# Substitutions in a nanobody modelled against a curlin associated repeat-containing protein

The target was a curlin associated repeat-containing protein from Reichenbachiella.

Target sequence: MQILRLVWLSFILLFFLGHSYAQENPQSLTVQELNAESLLLNEINQHGGNNSVYLNQFGSFDYQINQAGLSNSMQASQQGNGNTQMTQRGKDNQIYINTVGANTELQILQNGKDNNISHYSYYGTDNSTEYIQNGDNNNALYMNFGASNHNIGIQQKGNELNVSVISR

Starting nanobody sequence: QVQLQESGGGLVQAGGSLRLSCAASGSISSFLSVGWYRQAPGKQRELVAVIFEDDLFYADSVKGRFTISRDNAKNTVYLQMDSLRPEDTAVYYCNAIRYKNYAIQYWGQGTQVTVSS

Modelled complex:
């Protein structure tokens, strides 16, 4: 029972996602569910080395997470409900997500080296944000203070590109 | 390195008031935002109030009861908490965000606020 409960929280997610966790090289995965109703559909795949995912969820989110390469990092703290899809391919890419709100849709693709996303959305509803970073050293900042019904796409193709989106 | 130090927490009766202070080791006028979060046991850290440039934002649960302010000369951010309720019981954290190539967050160690009924 104790082993099955640990497998239920962590390994059910891994088995549901096709057993890709820690198959190739050492990885780190931390899933923290605080007062969550359920994880409806979750897919966490890590390939390569020294990649890390930290999820701190309160509410009901669907996660699709894919990391391929070296030293990529995802850190997400989300409250409410929604769907979050994050894919990192390459080296030293970083995602930081902090959202509070209902019906949050978030899609992120980083393909390259040293790309950074900082996404903060506080108390908005029905927001959809998509990021595509193709290249090296691209930086995106998104900050939302209570605005709702936003659909925003951020595409950076190149190197050393910087964008900041501030919504109120 | 920026350091943030909270003070002013403590035990207070419901309906009472507390004022939290957050002293920063650098100029707070250079931050993208400064604000307060709180975390009750078993709950996710939640935003309470933030100053972004000259704009103020409050969580709905504290609007009309809490007031955020700053004193740039003293490099200090304040949270005045009035009409406190037992559900306001939490560790309160000061937060600052500086932006260069990406956002860098700084957190204080937290100060406990306990509201008894």
């Amino acid at each position: 029972m104790q082993i099955l409960r640990l497998v239920w929280l962590s390994f059910i997610l891994l088995f549901f996602l096709g057993h890709s966790y820690a198959q190739e090289n050492p990885q780190s995965l931390t899933v923290q569910e605080l007062n969550a109703e359920s994880l409806l559909l979750n897919e966490i795949n890590q390939h390569g080395g020294n990649n890390s995912v930290y999820l701190n969820q309160f509410g009901s989110f669907d996660y699709q997470i894919n990391q391929a390469g070296l030293s990529n990092s995802m850190q997400a703290s989300q409250q409410g409900n929604g769907n979050t899809q994050m894919t990192q391919r390459g080296k030293d890419n970083q995602i930081y997500i902090n959202t509070v709100g209902a019906n949050t849709e978030l899609q992120i693709l980083q393909n390259g080296k040293d790309n950074n996303i900082s996404h903060y959305s506080y108390y908005g509803t029905d927001n959809s944000t998509e990021y595509i970073q193709n290249g090296d050293n691209n930086n995106a900042l998104y900050m939302n203070f209570g605005a709702s019904n936003h659909n925003i796409g951020i595409q950076q193709k190149g190197n050393e590109l910087n964008v900041s989106v501030i919504s109120r | 390195q920026v350091q943030l130090q909270e003070s002013g927490g403590g035990l207070v009766q419901a309906g009472g008031s507390l004022r939290l202070s957050c002293a920063a080791s650098g100029s707070i006028s250079s931050f993208l935002s400064v604000g307060w979060y709180r975390q009750a046991p078993g709950k996710q850290r939640e935003l309470v109030a933030v100053i972004f440039e000259d704009d103020l934002f409050y969580a709905d649960s504290v609007k009309g009861r809490f007031t955020i302010s700053r004193d740039n000369a003293k490099n200090t951010v304040y949270l005045q908490m009035d009409s406190l309720r037992p559900e306001d019981t939490a560790v309160y954290y000061c937060n600052a965000i500086r932006y260069k190539n990406y956002a860098i967050q700084y957190w204080g160690q937290g100060t406990q606020v306990t509201v008894s009924s």

All structures and binding outcomes came from computed predictions of the interface, and none was measured.

## Y102V and Q105I

Combining Y102V and Q105I in CDR3 lowered computed binding. In the starting nanobody, Tyr102 lay against target Asn116, while Gln105 hydrogen-bonded to target Tyr96 and touched both that ring and target Tyr120. Valine is much shorter than tyrosine, and an isoleucine side chain cannot form hydrogen bonds. The mutant could not be placed reliably on the target, however, and neither substitution could be blamed individually.

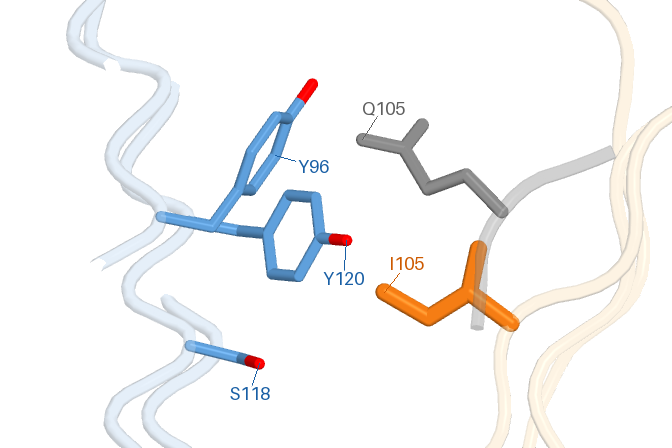
Q105I near target Tyr96, Ser118 and Tyr120, with the old side chain in gray, the new one in orange and target residues in blue. In every panel, a dashed line is a polar contact in that particular model; a bond that most other predictions lack is treated as absent in the text.

## D55F

D55F in CDR2 had a large positive predicted effect. Asp55 had formed a salt bridge with target Arg168, whereas Phe55 packed against both that arginine and target Phe145. The new aromatic packing apparently outweighed several losses: the salt bridges from binder Asp55 and Glu53 to Arg168, the contact of binder Phe52 with Arg168, and the packing of binder Tyr37 against target Tyr122. This mutant became the working design.

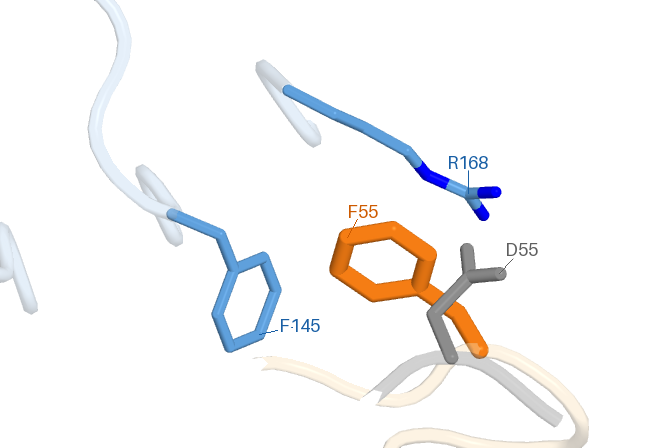
D55F beside target Phe145 and Arg168.

## N101K and Y102K

Two lysines in CDR3, N101K and Y102K, were predicted to be tolerated, with no clear change in binding. Lys101 touched target Asn139 as Asn101 had. Lys102 kept the tyrosine's contacts with target Gln94 and Asn116 and added a hydrogen bond to Gln94. These neutral amides seemed to accommodate long, charged side chains without rewarding them, and the pair was not adopted.

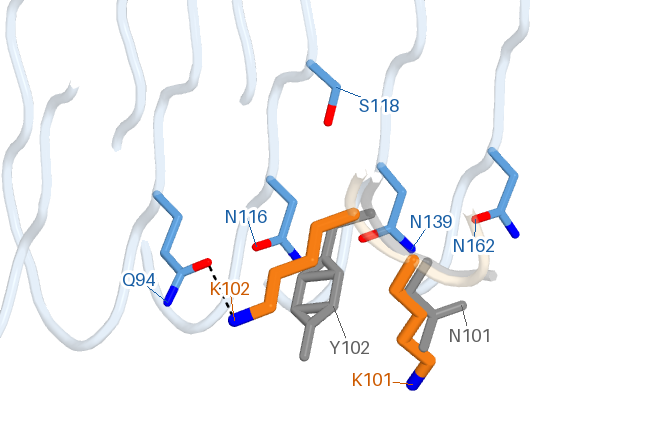
Y102K and N101K with target Gln94, Asn116, Ser118, Asn139 and Asn162.

## F52D

Computed binding fell sharply with F52D in CDR2. Phe52 had rested on a hydrophobic patch made of target Met143, Phe145 and Ile166. No dependable binding orientation emerged for the mutant, probably because aspartate removed the nonpolar packing and brought a charge that would be costly to shield from water there.

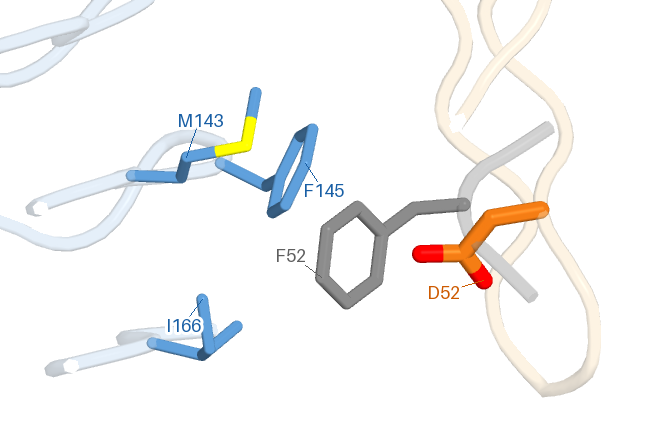
The F52D mutant laid onto the working design's pose, near target Met143, Phe145 and Ile166.

## F52V

F52V left computed binding about the same. The smaller valine still reached target Phe145 and Ile166, though not Met143. Elsewhere, binder Tyr37, Leu47 and Phe55 gained packing against target Tyr122, Phe145 and Ile166, respectively, which may have offset the loss. An aromatic ring thus appeared dispensable at position 52, but the working design kept Phe52.

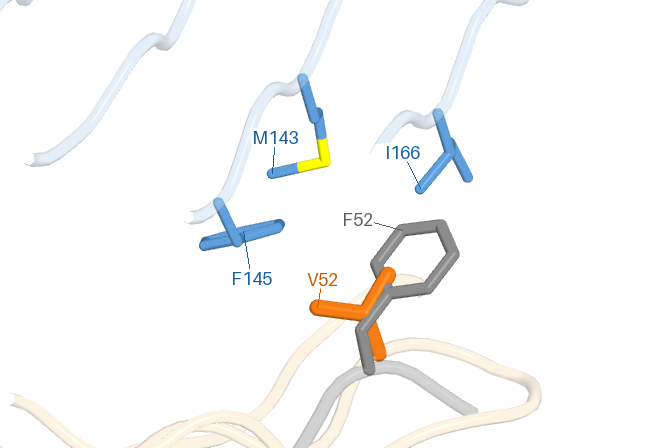
F52V with target Met143, Phe145 and Ile166.

## E53L

The CDR2 substitution E53L was predicted to be strongly damaging. Neither Glu53 in the working design nor Leu53 in the mutant made a persistent contact with the target, and the only loss was in another loop, between binder Asn101 and target Asn139. The contacts did not explain so large a drop. An influence on loop shape was possible but not established.

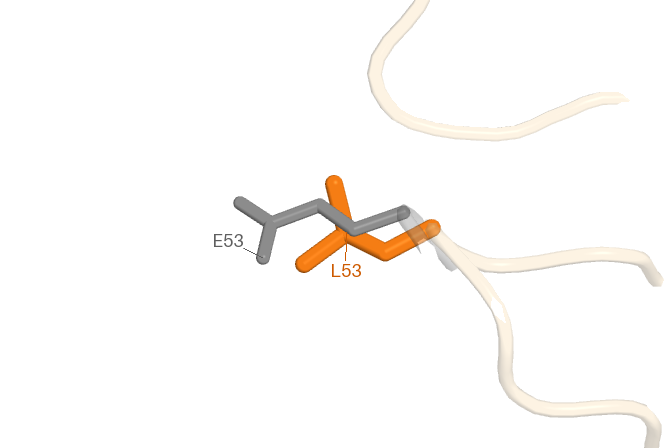
E53L, with no target residue close enough to be drawn.

## F52L and Y99T

Together, F52L in CDR2 and Y99T in CDR3 had a large negative predicted effect. Phe52 had covered target Met143, Phe145 and Ile166, and Tyr99 had leaned on target Leu141. Removing both rings may have weakened two hydrophobic contact areas at once, but the modelled complex was too uncertain to show the new contacts, and the two effects could not be separated.

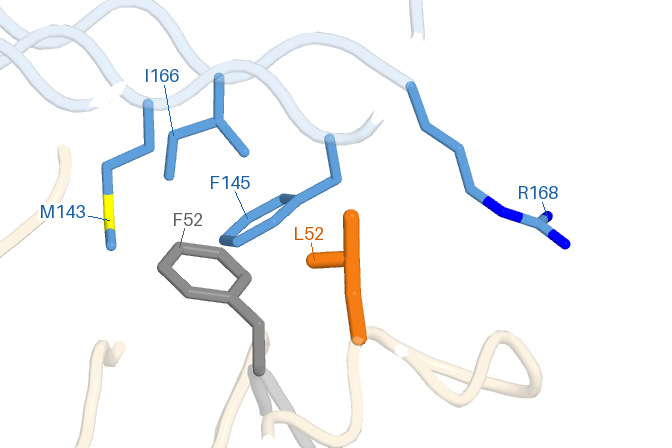
F52L near target Met143, Phe145, Ile166 and Arg168.

## F57W

With F57W in CDR2, computed binding went down. Phe57 had fitted against target Tyr123, Phe145 and Gly146. Tryptophan retained both aromatic partners and hydrogen-bonded to the Phe145 backbone, but it lost Gly146, and binder Ala59 came away from target Tyr123. The bulkier ring probably disturbed the local fit by more than the new bond could repay.

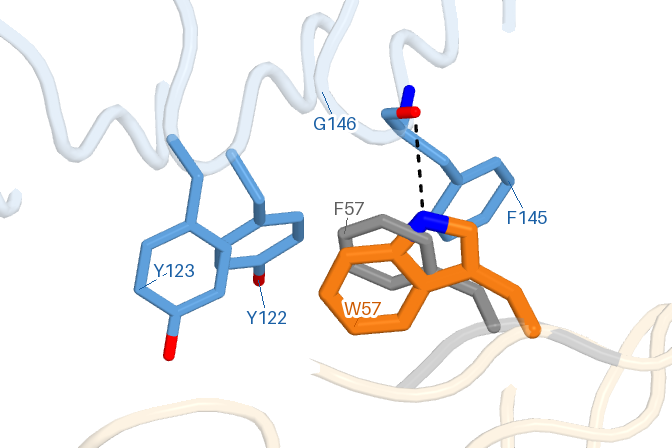
F57W among target Tyr122, Tyr123, Phe145 and Gly146.

## I97L

The predicted effect of I97L in CDR3 was neutral. Isoleucine and leucine both sat against target Tyr120, suggesting that this ring accepted an aliphatic partner of that size with either branching pattern. Ile97 stayed in the working design.

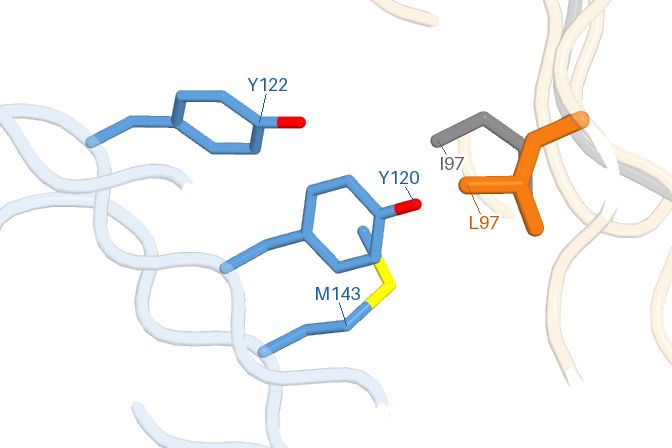
I97L with target Tyr120, Tyr122 and Met143.

## F52Y and Y102W

Pairing F52Y in CDR2 with Y102W in CDR3 sent computed binding steeply down. Both enlarged side chains kept their partners: target Met143, Phe145 and Ile166 for position 52, and target Gln94 and Asn116 for position 102. Only the contact between binder Asn101 and target Asn139 disappeared, leaving the size of the decline largely unexplained. A hydroxyl on the hydrophobic patch or extra bulk in CDR3 could have contributed.

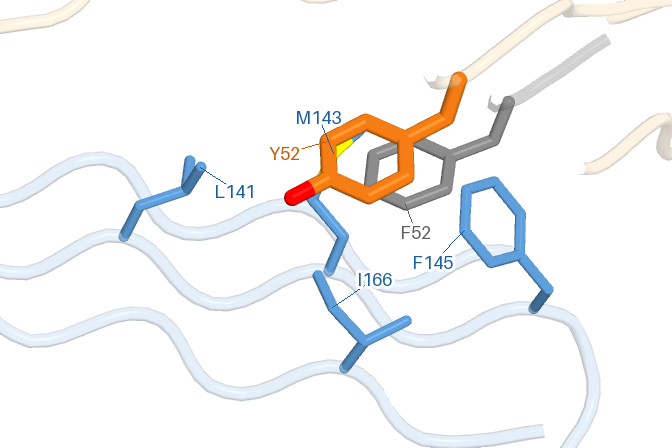
F52Y beside target Leu141, Met143, Phe145 and Ile166.

## F55L

F55L in CDR2 was predicted to be damaging. Phe55 had spanned target Phe145 and Arg168, whereas leucine reached only the arginine. Aspartate had also failed to reach Phe145, so the benefit of phenylalanine probably depended on its broad aromatic ring as well as its hydrophobicity.

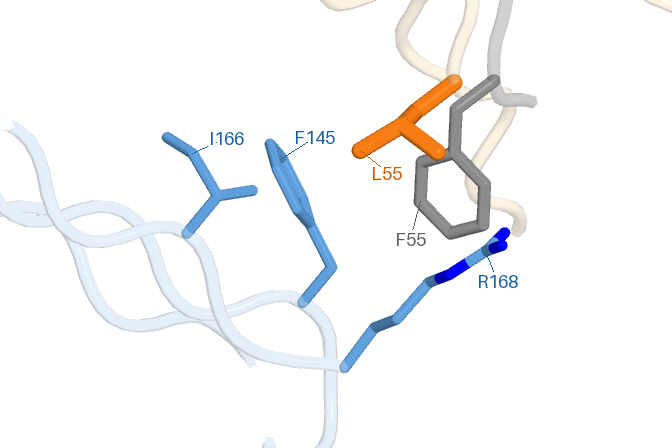
F55L with target Phe145, Ile166 and Arg168.

## Y99L

A large drop in computed binding followed Y99L in CDR3. Tyr99 had lain against target Leu141, and the mutant gave no trustworthy model of the complex. Although leucine is ordinarily a good partner for another leucine, this position seemed to need something more from tyrosine, perhaps its length or flat ring.

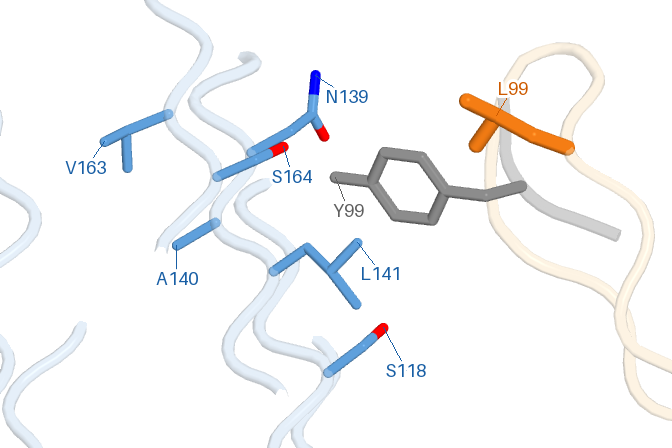
The Y99L mutant laid onto the working design's pose, near target Ser118, Asn139, Ala140, Leu141, Val163 and Ser164.

## S33M and Q105E

The mutant carrying S33M in CDR1 and Q105E in CDR3 was predicted to be advantageous. Ser33 had made no lasting contact, but the longer, nonpolar methionine reached target Tyr122, Met143 and Phe145. Gln105 had hydrogen-bonded to target Tyr96 and packed against target Tyr120, and Glu105 reversed those roles, bonding to Tyr120 and packing against Tyr96. Fuller hydrophobic coverage and a carboxylate paired with a tyrosine hydroxyl were both plausible sources of the gain. The two substitutions joined D55F in the working design.

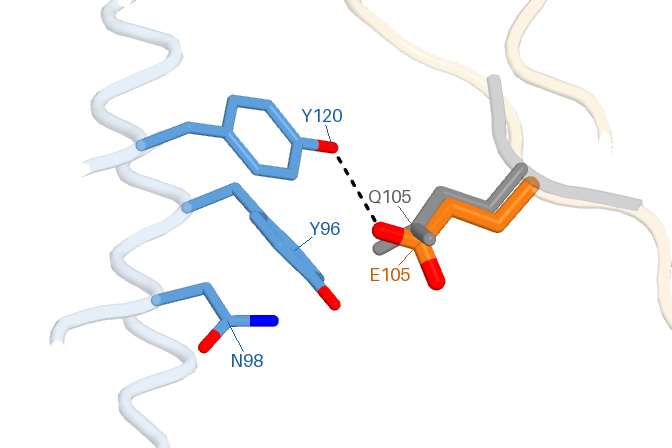
Q105E near target Tyr96, Asn98 and Tyr120.

## F55D and Y102E

The predicted effect of F55D in CDR2 with Y102E in CDR3 was strongly negative. Asp55 regained its salt bridge to target Arg168 but gave up the ring's packing against that residue and target Phe145. Where Tyr102 had rested on target Asn116, Glu102 only grazed target Gln94, Asn116 and Ser118. Binder Glu105 also lost its hydrogen bond to target Tyr120. The earlier D55F result suggested that the reversal accounted for some of the damage, while the share of Y102E remained unknown.

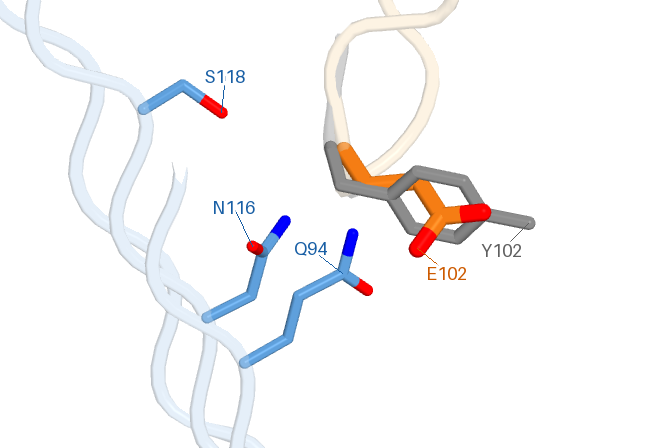
Y102E with target Gln94, Asn116 and Ser118.

## Y99D

Y99D in CDR3 greatly reduced computed binding. The short, charged aspartate lost the tyrosine's contact with target Leu141 and found no stable replacement, and the nanobody shifted. Binder Leu32 and Ala103 picked up contacts with target Leu141 and Tyr96, respectively. However, binder Tyr102 left target Asn116, and Ala103 lost both its backbone hydrogen bond to target Ser118 and its packing against target Tyr120. Taken with Y99L, this suggested that Tyr99 helped to seat the surrounding loop.

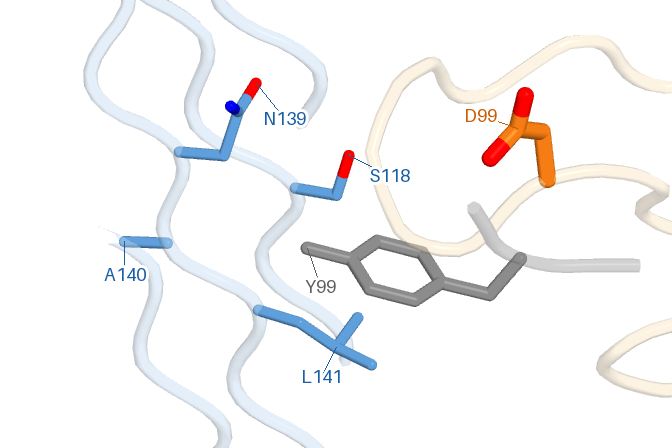
Y99D near target Ser118, Asn139, Ala140 and Leu141.

## F52I and N101L

Computed binding declined when F52I in CDR2 was combined with N101L in CDR3. Ile52 kept target Phe145 but lost Met143 and Ile166, while Leu101 preserved the asparagine's contact with target Asn139. Binder Met33 also separated from target Tyr122 and Met143, and binder Phe55 from target Phe145, although binder Gln44 gained a contact with target Leu34. Thinner packing over the hydrophobic patch was a likely cause, but neither substitution was tested alone.

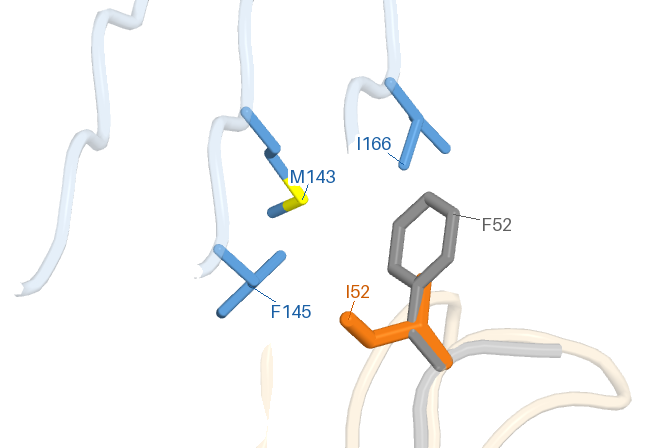
F52I beside target Met143, Phe145 and Ile166.

## F52V and Y102K

Computed binding went up with F52V in CDR2 and Y102K in CDR3. Val52 kept the phenylalanine's contacts with target Phe145 and Ile166 but not Met143, and Lys102 took over the tyrosine's contact with target Asn116. Binder Phe55 additionally reached target Ile166, perhaps because valine left it room, while binder Met33 lost target Tyr122. Each substitution had appeared earlier in a neutral mutant, so the gain may have depended on their pairing or on the new background, in which Met33 covered target Met143. Both were carried forward.

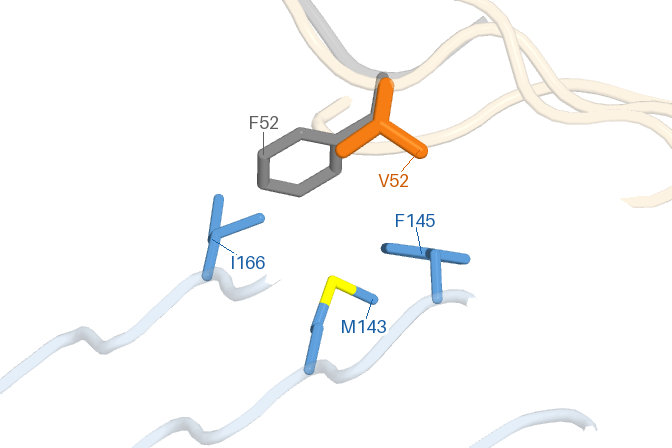
F52V near target Met143, Phe145 and Ile166.

## S33M, F52V, D55F, Y102K and Q105E combined

The best design overall carried these five substitutions. Its computed binding was far above that of the starting nanobody, and its interface was predicted with confidence.

Final nanobody sequence: QVQLQESGGGLVQAGGSLRLSCAASGSISSFLMVGWYRQAPGKQRELVAVIVEDFLFYADSVKGRFTISRDNAKNTVYLQMDSLRPEDTAVYYCNAIRYKNKAIEYWGQGTQVTVSS

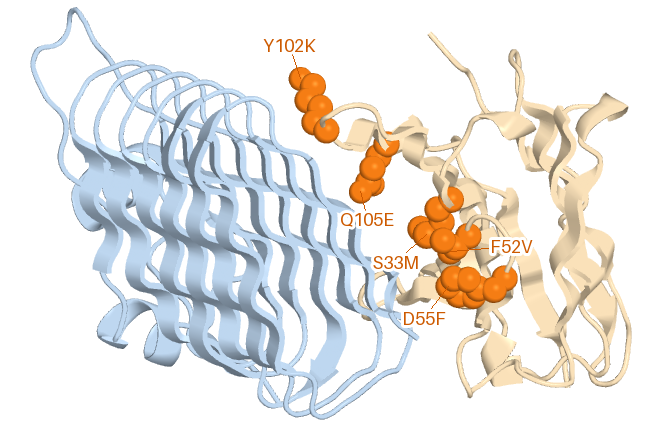
The whole final complex, with the target in pale blue, the binder in pale orange and the side chains that differ from the start as orange spheres.

The predictions favored close nonpolar coverage of target Met143, Phe145 and Ile166. The clearest gain came from phenylalanine at binder position 55, which outperformed both leucine and a salt-bridging aspartate. Around it, the binder was best served by phenylalanine rather than tryptophan at 57, valine or phenylalanine at 52, and methionine at 33, tested only alongside Glu105. Binder framework residues Tyr37 and Leu47 held target Tyr122, with Leu47 also on Tyr123, and binder Gln44 and Arg45 engaged target Gln79, but none of these was varied.

In CDR3, the predictions favored keeping Tyr99 against target Leu141, isoleucine or leucine at 97 against target Tyr120, and a hydrogen-bonding side chain at 105, where glutamate ultimately bonded to both target Tyr96 and Tyr120. Tyrosine or lysine suited binder position 102 beside target Asn116. The binder changes to avoid were aspartate at 52 or 55, smaller replacements for Tyr99, and leucine in place of Glu53, even though that glutamate no longer made a lasting contact with the target.